Biochemist: The target is a DUF5626 domain-containing protein from Aerococcus urinaeequi, possibly just one domain of it: MLNKIKFTLFAVGLLLTFCTPKNVQAETTSFSLSDLDSKGQITQEFIEDDTYHTISIQKDINPKNMQLHSFSGKLNNTYTVQHNKIGYYTAKYKIDITNSKITRAHSAQVVPKIGSISTKRLSRVSSSQANLFFSQKVALSQINRNIRSSIESGNILINVN

The starting design is a 75-residue minibinder: QSLEEILENVSPEQLVDVLIDYYIEKTEGLDSDDPRIDEVYQEVISALESYLEKNPSLSDEEKRELLDIVRDKLQ

The two are predicted to dock like this:
Amino acid sequence: MLNKIKFTLFAVGLLLTFCTPKNVQAETTSFSLSDLDSKGQITQEFIEDDTYHTISIQKDINPKNMQLHSFSGKLNNTYTVQHNKIGYYTAKYKIDITNSKITRAHSAQVVPKIGSISTKRLSRVSSSQANLFFSQKVALSQINRNIRSSIESGNILINVN
Amino acid sequence: QSLEEILENVSPEQLVDVLIDYYIEKTEGLDSDDPRIDEVYQEVISALESYLEKNPSLSDEEKRELLDIVRDKLQ
């Protein structure tokens, strides 16, 4: 009896944990670079754990890109990535992209709606990835958060967790 | 291998891409406020200036353009 109940609760708990892999999938949003370049800004919305999220990517205007004529026709574009977790925080940073490679990640800002931000670390993980890590303290809890940008086949993929 | 050694056989047409790739590789994984990022940037600029000094076939305008491009891409 007791072993049967423990197995059932463990299996249901494991299944619920693994049967909600959609939390990971629902936290990934794709943006076409060509669409961003033509539209200037794209915002996507989703709901995860009854919480509203928006992810926005805006192409920043860089007038200096018009000077490139003799040795490179390739443009360096800057994009602002912003994540709003409604009721919790607004976070944003910039990535610079040349030839489908991230050259810089910079200008991180995190504004908490609740609690405080104790740690903030932005890095360019690779030529194709950047990550903003921060910790949000709410009462006695510390919640670790990541906003990761990845470049894949002409798209920017944003993963939040 | 030093950046100057890497540049020994690099043409002016390849120069910007080689320098950008070097910067990307050497700064991989660093936090955005890591002082080593500026150290790598200064290393790239110094190597570029040395390359331009050693390449008399480039005009003064071409040298200025190359320097401006790399500065703008890596700022």
């Amino acid at each position: 009896m007791l072993n049967k109940i423990k197995f059932t609760l463990f299996a249901v708990g494991l299944l619920l944990t693994f049967c909600t892999p959609k939390n990971v999938q629902a936290e990934t949003t794709s943006f076409s670079l060509s669409d961003l370049d033509s539209k200037g800004q794209i915002t996507q919305e989703f709901i995860e754990d009854d919480t509203y999220h928006t992810i926005s990517i805006q192409k920043d205007i860089n007038p200096k890109n018009m000077q490139l004529h003799s040795f490179s026709g390739k443009l360096n574009n800057t994009y602002t990535v912003q994540h709003n977790k409604i009721g919790y925080y607004t976070a944003k940073y910039k990535i610079d992209i040349t030839n489908s490679k991230i050259t810089r990640a910079h200008s991180a800002q995190v504004v908490p709606k609740i609690g405080s931000i104790s740690t903030k670390r932005l890095s360019r993980v690779s030529s194709s990835q950047a990550n903003l890590f921060f910790s949000q303290k709410v009462a006695l809890s510390q919640i670790n958060r990541n906003i990761r940008s990845s470049i894949e086949s002409g798209n920017i993929l944003i993963n939040v967790n | 291998q030093s950046l100057e050694e890497i540049l020994e056989n690099v043409s002016p047409e390849q120069l910007v891409d080689v320098l950008i790739d070097y910067y990307i590789e050497k700064t991989e994984g660093l936090d955005s406020d890591d002082p080593r990022i500026d150290e790598v940037y200064q290393e790239v600029i110094s190597a570029l200036e040395s390359y331009l000094e050693k390449n008399p076939s480039l005009s003064d305008e071409e040298k200025r353009e190359l320097l401006d491009i790399v500065r703008d891409k890596l700022q």

Where does it sit?

Structural biologist: Its helix 2 and the following loop meet the target's strands around Lys101 and Arg121 to Ser126, while helix 4 faces the target loop from Leu68 to Lys74. All structures and outcomes here are predicted, not measured. Each round mutates the template, the best binder so far.

Biochemist: Binder loop residue Glu28 rests against target Ser126. Does glutamate 28 to arginine improve or worsen binding?

Structural biologist: It worsens predicted binding, and no reliable pose emerges. Nearby target Arg124 may repel the positive charge.

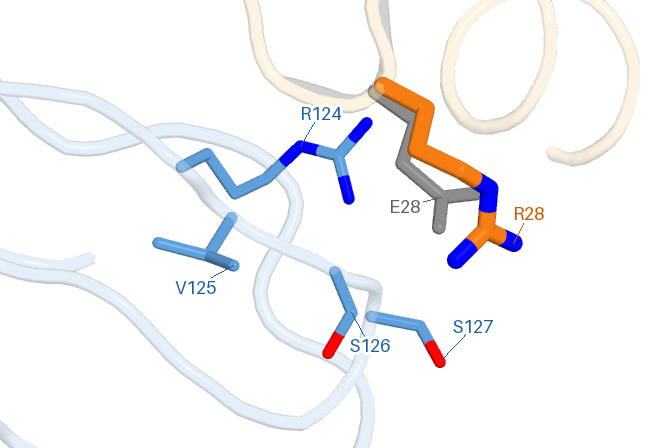
Glutamate 28 to arginine near target Arg124 and Ser126, with the old side chain gray, the new one orange and target residues blue. Throughout, dashed lines are the polar contacts of just the one model drawn; only those that persist from model to model count as bonds in the text.

Biochemist: Thr27, in binder helix 2, hydrogen-bonds to target Arg124. Where does threonine 27 to serine stand against the template?

Structural biologist: Behind it in the predictions, with uncertain placement. Serine keeps the hydroxyl, so threonine's methyl may help orient it.

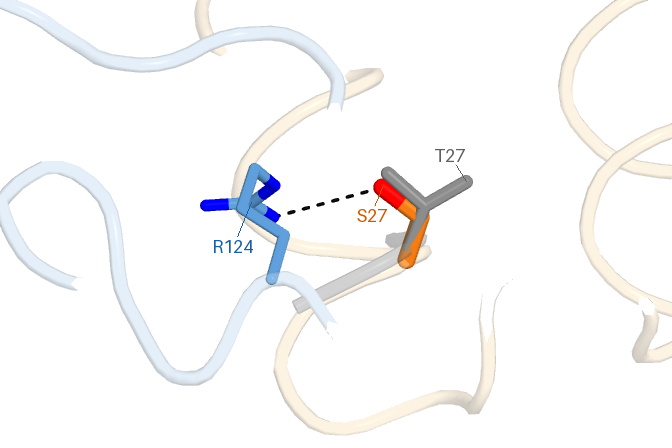
Threonine 27 to serine beside target Arg124.

Biochemist: Lys73, in binder helix 4, hydrogen-bonds to the backbone of target Lys74. Would lysine 73 to leucine be preferred?

Structural biologist: Yes, it is predicted to bind better and becomes the template. Leucine nestles against target Lys74, Asn76 and Thr98, probably gaining from burial and from removing a positive charge beside another.

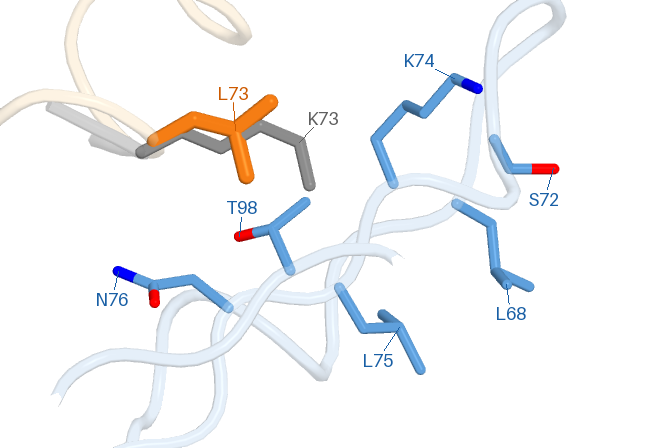
Lysine 73 to leucine among target Lys74, Asn76 and Thr98.

Biochemist: Binder loop residue Ser32 hydrogen-bonds to target Leu122, and Glu62 in helix 4 touches target Phe71. Would serine 32 to tryptophan with glutamate 62 to leucine be stickier?

Structural biologist: No, less sticky by prediction. Tryptophan reaches target His106 and Ser107 but forfeits serine's side-chain hydrogen bond. Leucine leaves Phe71, and binder Asp31 loses its salt bridge to target Arg121. Either mutation could be responsible.

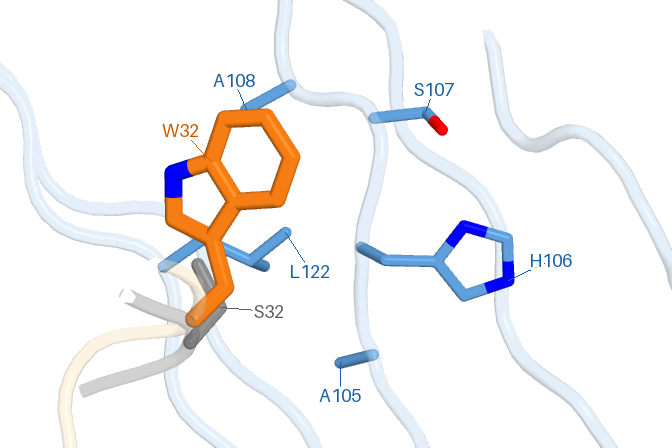
Serine 32 to tryptophan near target His106, Ser107 and Leu122.

Biochemist: Leu15, in binder helix 2, has no steady partner, while Ile69 in helix 4 contacts target His69 and Phe71. Does binding survive leucine 15 to valine with isoleucine 69 to glutamine?

Structural biologist: Yes, predicted binding improves, and both carry forward. Valine makes no lasting contact and glutamine only grazes the target loop, so the contacts don't explain the gain.

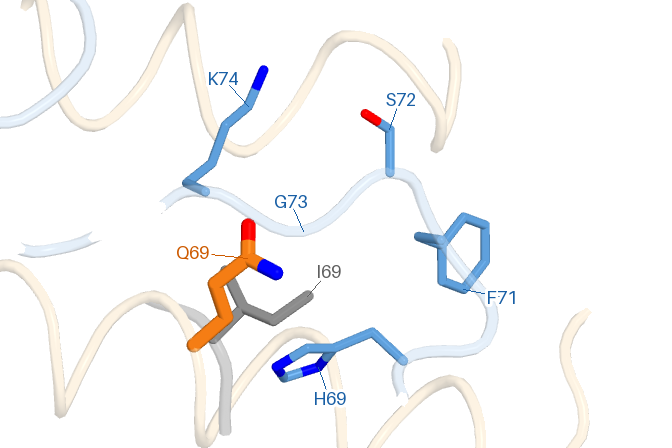
Isoleucine 69 to glutamine along the target loop from His69 to Lys74.

Biochemist: Binder Leu73 lies against target Lys74, Asn76 and Thr98. Does reverting leucine 73 to lysine help or hurt?

Structural biologist: It hurts in the model. The hydrogen bond to Lys74 returns, but binder Glu65 lets go of target Ser70. Again, an uncharged side chain seems better suited here.

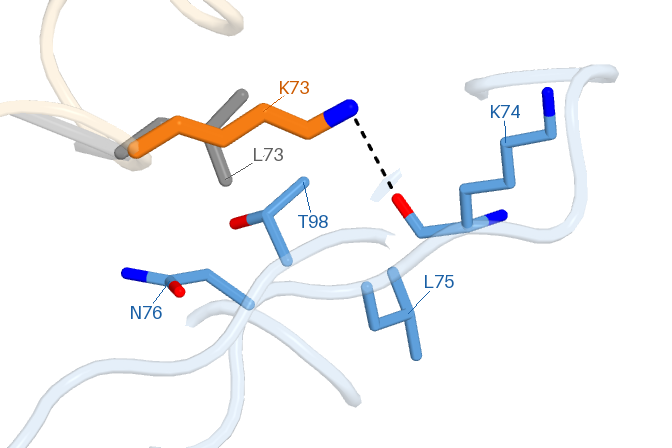
Leucine 73 to lysine near target Lys74, Asn76 and Thr98.

Biochemist: Asp17, in binder helix 2, bonds with target Lys74 and Asn99, and Leu66 in helix 4 touches target Phe71. Where does aspartate 17 to asparagine with leucine 66 to lysine land?

Structural biologist: Far behind, the predictions say. The salt bridge to Lys74 becomes a hydrogen bond, and binder positions 12, 62 and 66 all lose Phe71. Lost charge pairing and lost hydrophobic contact may both contribute.

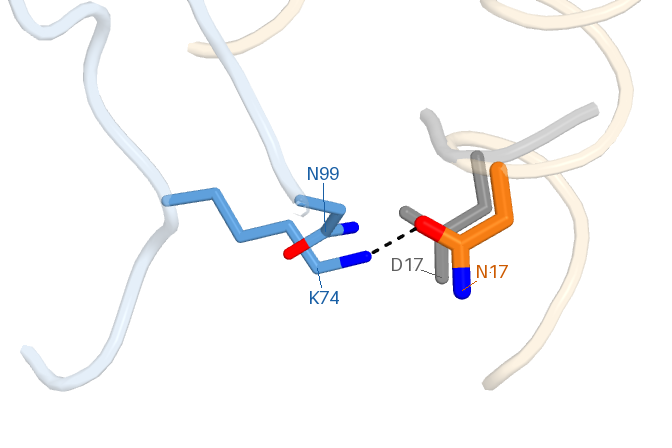
Aspartate 17 to asparagine beside target Lys74 and Asn99.

Biochemist: Asp21, in binder helix 2, forms a salt bridge with target Lys101. Would aspartate 21 to phenylalanine be preferred?

Structural biologist: No, the template is predicted to bind far better, and the variant has no trustworthy pose. A bulky ring presumably cannot replace that charge pair.

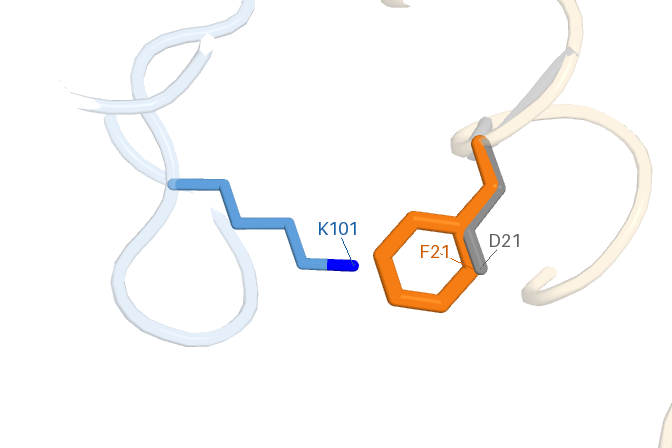
Aspartate 21 to phenylalanine near target Lys101, with the variant laid onto the earlier pose.

Biochemist: Binder Glu28 still touches target Ser126. Is glutamate 28 to proline likely to be stickier?

Structural biologist: No, it is predicted to be much less sticky, with no clear placement. Proline removes the charge and may distort the loop where binder Gly29 pairs with the backbone of target Arg124.

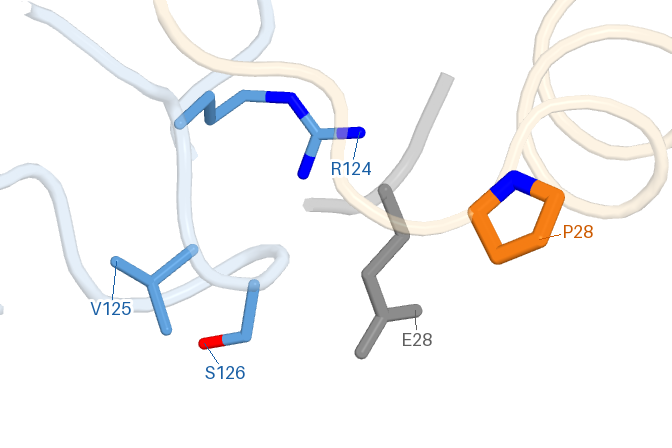
Glutamate 28 to proline near target Arg124 to Ser126, overlaid on the earlier pose.

Biochemist: Binder loop residue Leu30 just brushes target Leu122 to Arg124. Does binding survive leucine 30 to phenylalanine?

Structural biologist: Yes, predicted binding is about the same, so the template stays. Phenylalanine hydrogen-bonds to Arg124 only through its backbone, suggesting the side chain matters little.

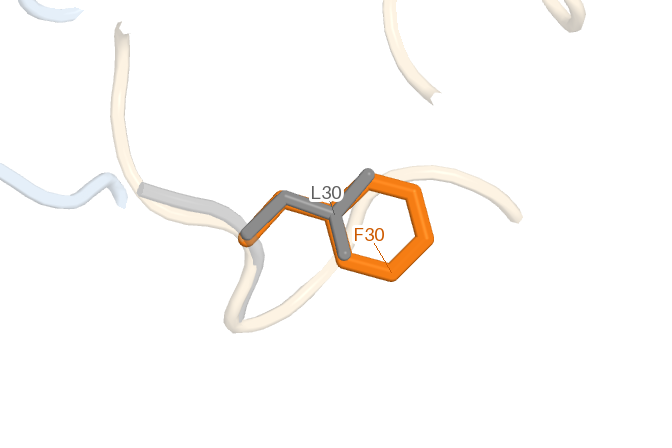
Leucine 30 to phenylalanine, with no target residue close enough to draw.

Biochemist: Binder loop residue Leu58 touches target Phe71, and Leu73 meets target Lys74, Asn76 and Thr98. Does leucine 58 to tyrosine with leucine 73 to phenylalanine improve or worsen binding?

Structural biologist: It greatly worsens predicted binding. Phenylalanine keeps leucine's partners, but tyrosine and binder Pro12 lose Phe71, and binder Glu65 loses target Ser70. The grip on that loop seems to loosen, through either mutation or both.

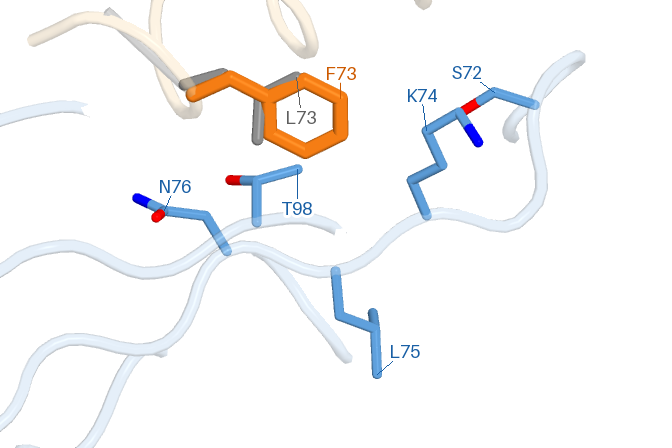
Leucine 73 to phenylalanine near target Lys74, Asn76 and Thr98.

Biochemist: Ile24, in binder helix 2, sits against target Lys101, Thr103, Arg124 and Ser127. Where does isoleucine 24 to leucine stand, combined with leucine 73 to tyrosine at the Lys74 patch?

Structural biologist: Far behind the template in the model. Leu24 loses Lys101 and Ser127, while Tyr73 loses target Asn76 and gains a backbone hydrogen bond to Thr103. Isoleucine's branching may fit better, but both mutations are suspects.

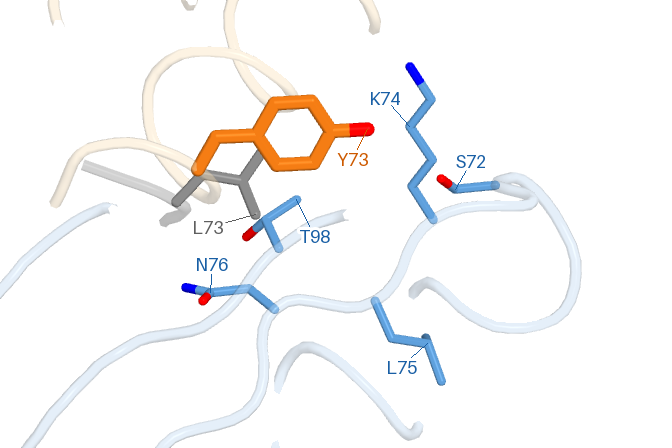
Leucine 73 to tyrosine near target Lys74, Asn76 and Thr98.

Biochemist: Would leucine 73 to tyrosine alone, at that same patch, be preferred?

Structural biologist: No, the template is predicted to bind better. Tyrosine keeps leucine's partners and hydrogen-bonds to target Lys74, but binder Asp17 loses target Asn99. The ring may be too bulky. The milder drop suggests Leu24 added to the previous loss.

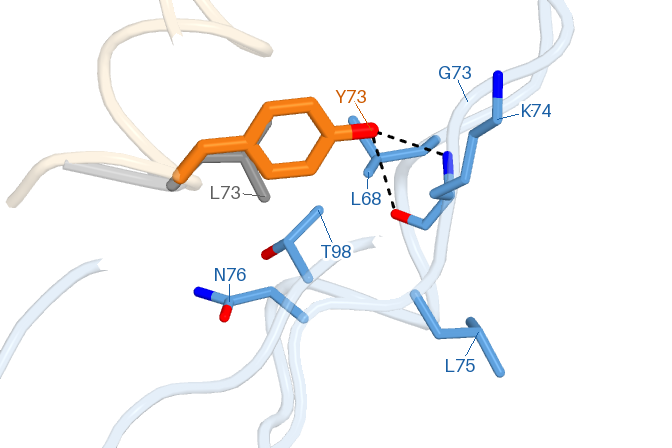
Leucine 73 to tyrosine, as a single mutation, beside target Lys74, Asn76 and Thr98.

Biochemist: In the binder loop, Glu28 touches target Ser126 and Asp31 pairs with target Arg121. Would glutamate 28 to phenylalanine with aspartate 31 to tryptophan be stickier?

Structural biologist: No, predicted binding falls sharply and the pose is unresolved. Removing both acids beside an arginine-bearing strand is a plausible cause.

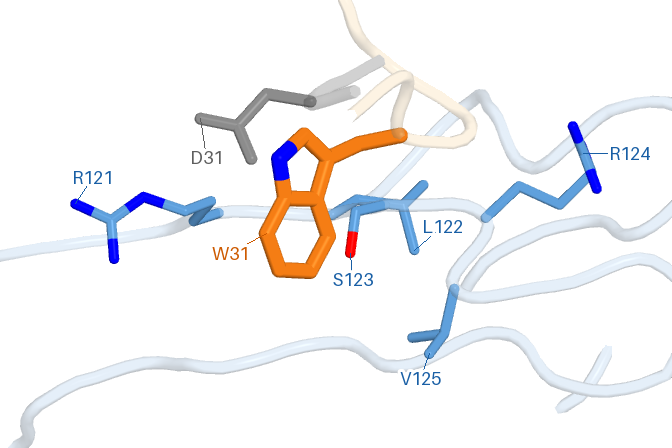
Aspartate 31 to tryptophan along target Arg121 to Val125, superposed on the earlier pose.

Biochemist: Binder Ser32 holds target Leu122 through both backbone and hydroxyl. Does binding survive serine 32 to asparagine intact?

Structural biologist: No, it weakens in the prediction. As with tryptophan, the backbone pairing remains but the side-chain hydrogen bond goes, so the small hydroxyl probably matters.

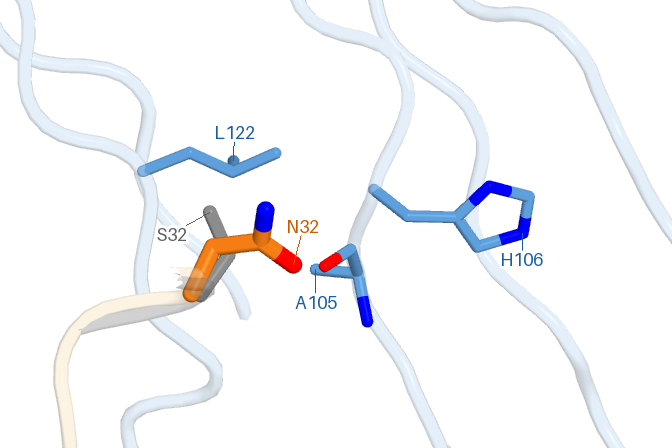
Serine 32 to asparagine near target Ala105, His106 and Leu122.

Biochemist: Tyr23, in binder helix 2, only skims target Thr103, Arg104 and Arg124. Does tyrosine 23 to tryptophan help or hurt?

Structural biologist: It improves predicted binding and joins the template. Tryptophan hydrogen-bonds to the backbone of Thr103, presumably because its ring NH is well placed. Binder Gln69 also gains a hydrogen bond to target Ser72.

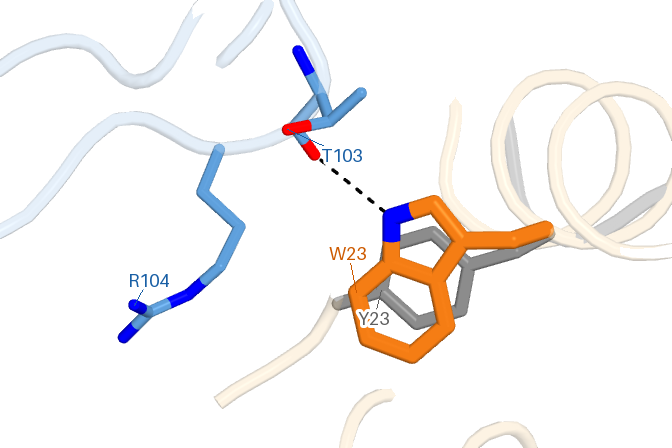
Tyrosine 23 to tryptophan beside target Thr103 and Arg104.

Biochemist: Binder Glu28 rests on target Ser126, and Lys63 in helix 4 has no steady partner. Where does glutamate 28 to aspartate with lysine 63 to arginine stand?

Structural biologist: Ahead in the predictions, and both are kept. Aspartate retains Ser126 and adds a salt bridge to target Arg124, while binder Gly29 gains backbone pairing with target Val125. Arg63 makes no lasting contact, so the shorter acid is the likelier cause, though it is never tested alone.

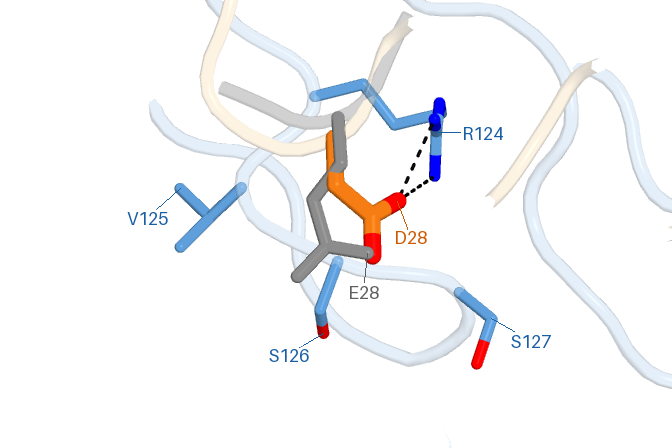
Glutamate 28 to aspartate near target Arg124 to Ser127.

Biochemist: In binder helix 4, Asp72 touches target Lys64, and Leu73 now touches target Asn76 and Thr98. Would aspartate 72 to glutamate with leucine 73 to methionine be preferred?

Structural biologist: No, the model favors the template. Glutamate keeps Lys64, methionine trades Thr98 for target Lys74, and binder Glu65 loses its hydrogen bonds to target Ser70. Either longer side chain might shift the helix.

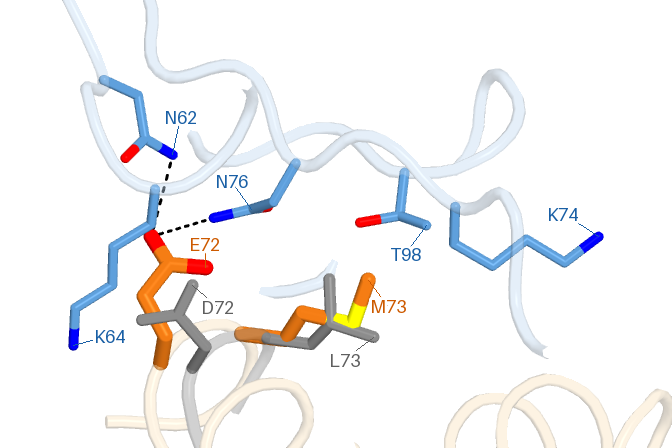
Leucine 73 to methionine and aspartate 72 to glutamate near target Lys64, Lys74, Asn76 and Thr98.

Biochemist: Binder Ile24 lies against target Lys101, Arg124 and Ser127. Is isoleucine 24 to glutamate likely to be stickier?

Structural biologist: No, far less sticky by prediction, with no dependable pose. Despite the positive neighbors, this spot seems to need a hydrophobic shape against their carbon chains.

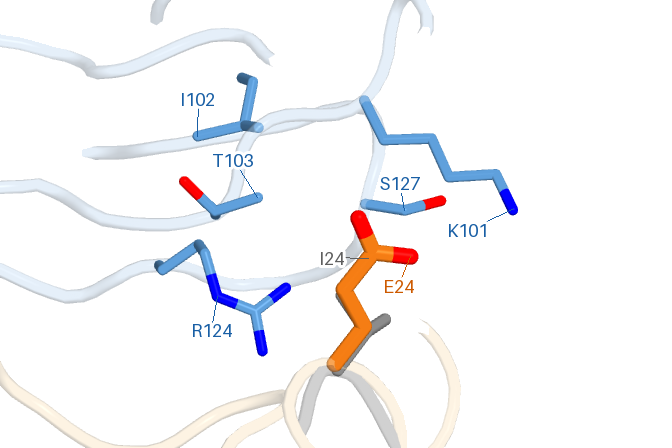
Isoleucine 24 to glutamate near target Lys101, Arg124 and Ser127, placed on the earlier pose.

Biochemist: Which design comes out best?

Structural biologist: The one carrying Val15, Trp23, Asp28, Arg63, Gln69 and Leu73, confidently placed and predicted to bind far better than the start: QSLEEILENVSPEQVVDVLIDYWIEKTDGLDSDDPRIDEVYQEVISALESYLEKNPSLSDEERRELLDQVRDLLQ

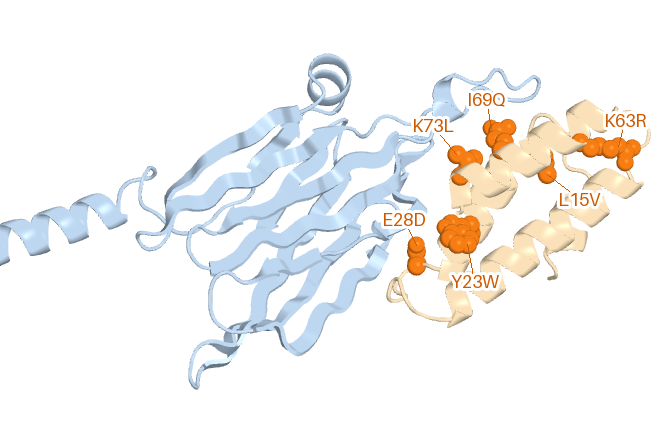
The final complex, with the target pale blue, the binder pale orange and the mutated side chains as orange spheres.

Biochemist: So what does this target want from a binder?

Structural biologist: The predictions favor acids facing its positive residues: binder Asp21 against target Lys101 and, on evidence from paired mutations, Asp17 against Lys74, Asp28 against Arg124 and Asp31 against Arg121. They favor a binder loop that pairs with the target strand through Gly29 and Ser32, supported by Thr27 and by Trp23 bonding to target Thr103.

They also favor fitted hydrophobic side chains: isoleucine at binder position 24, leucine at 73, and probably Pro12, Leu58 and Leu66 around target Phe71. Avoid arginine or proline at binder position 28, an acid at 24, larger residues at 32, and lysine or tyrosine at 73.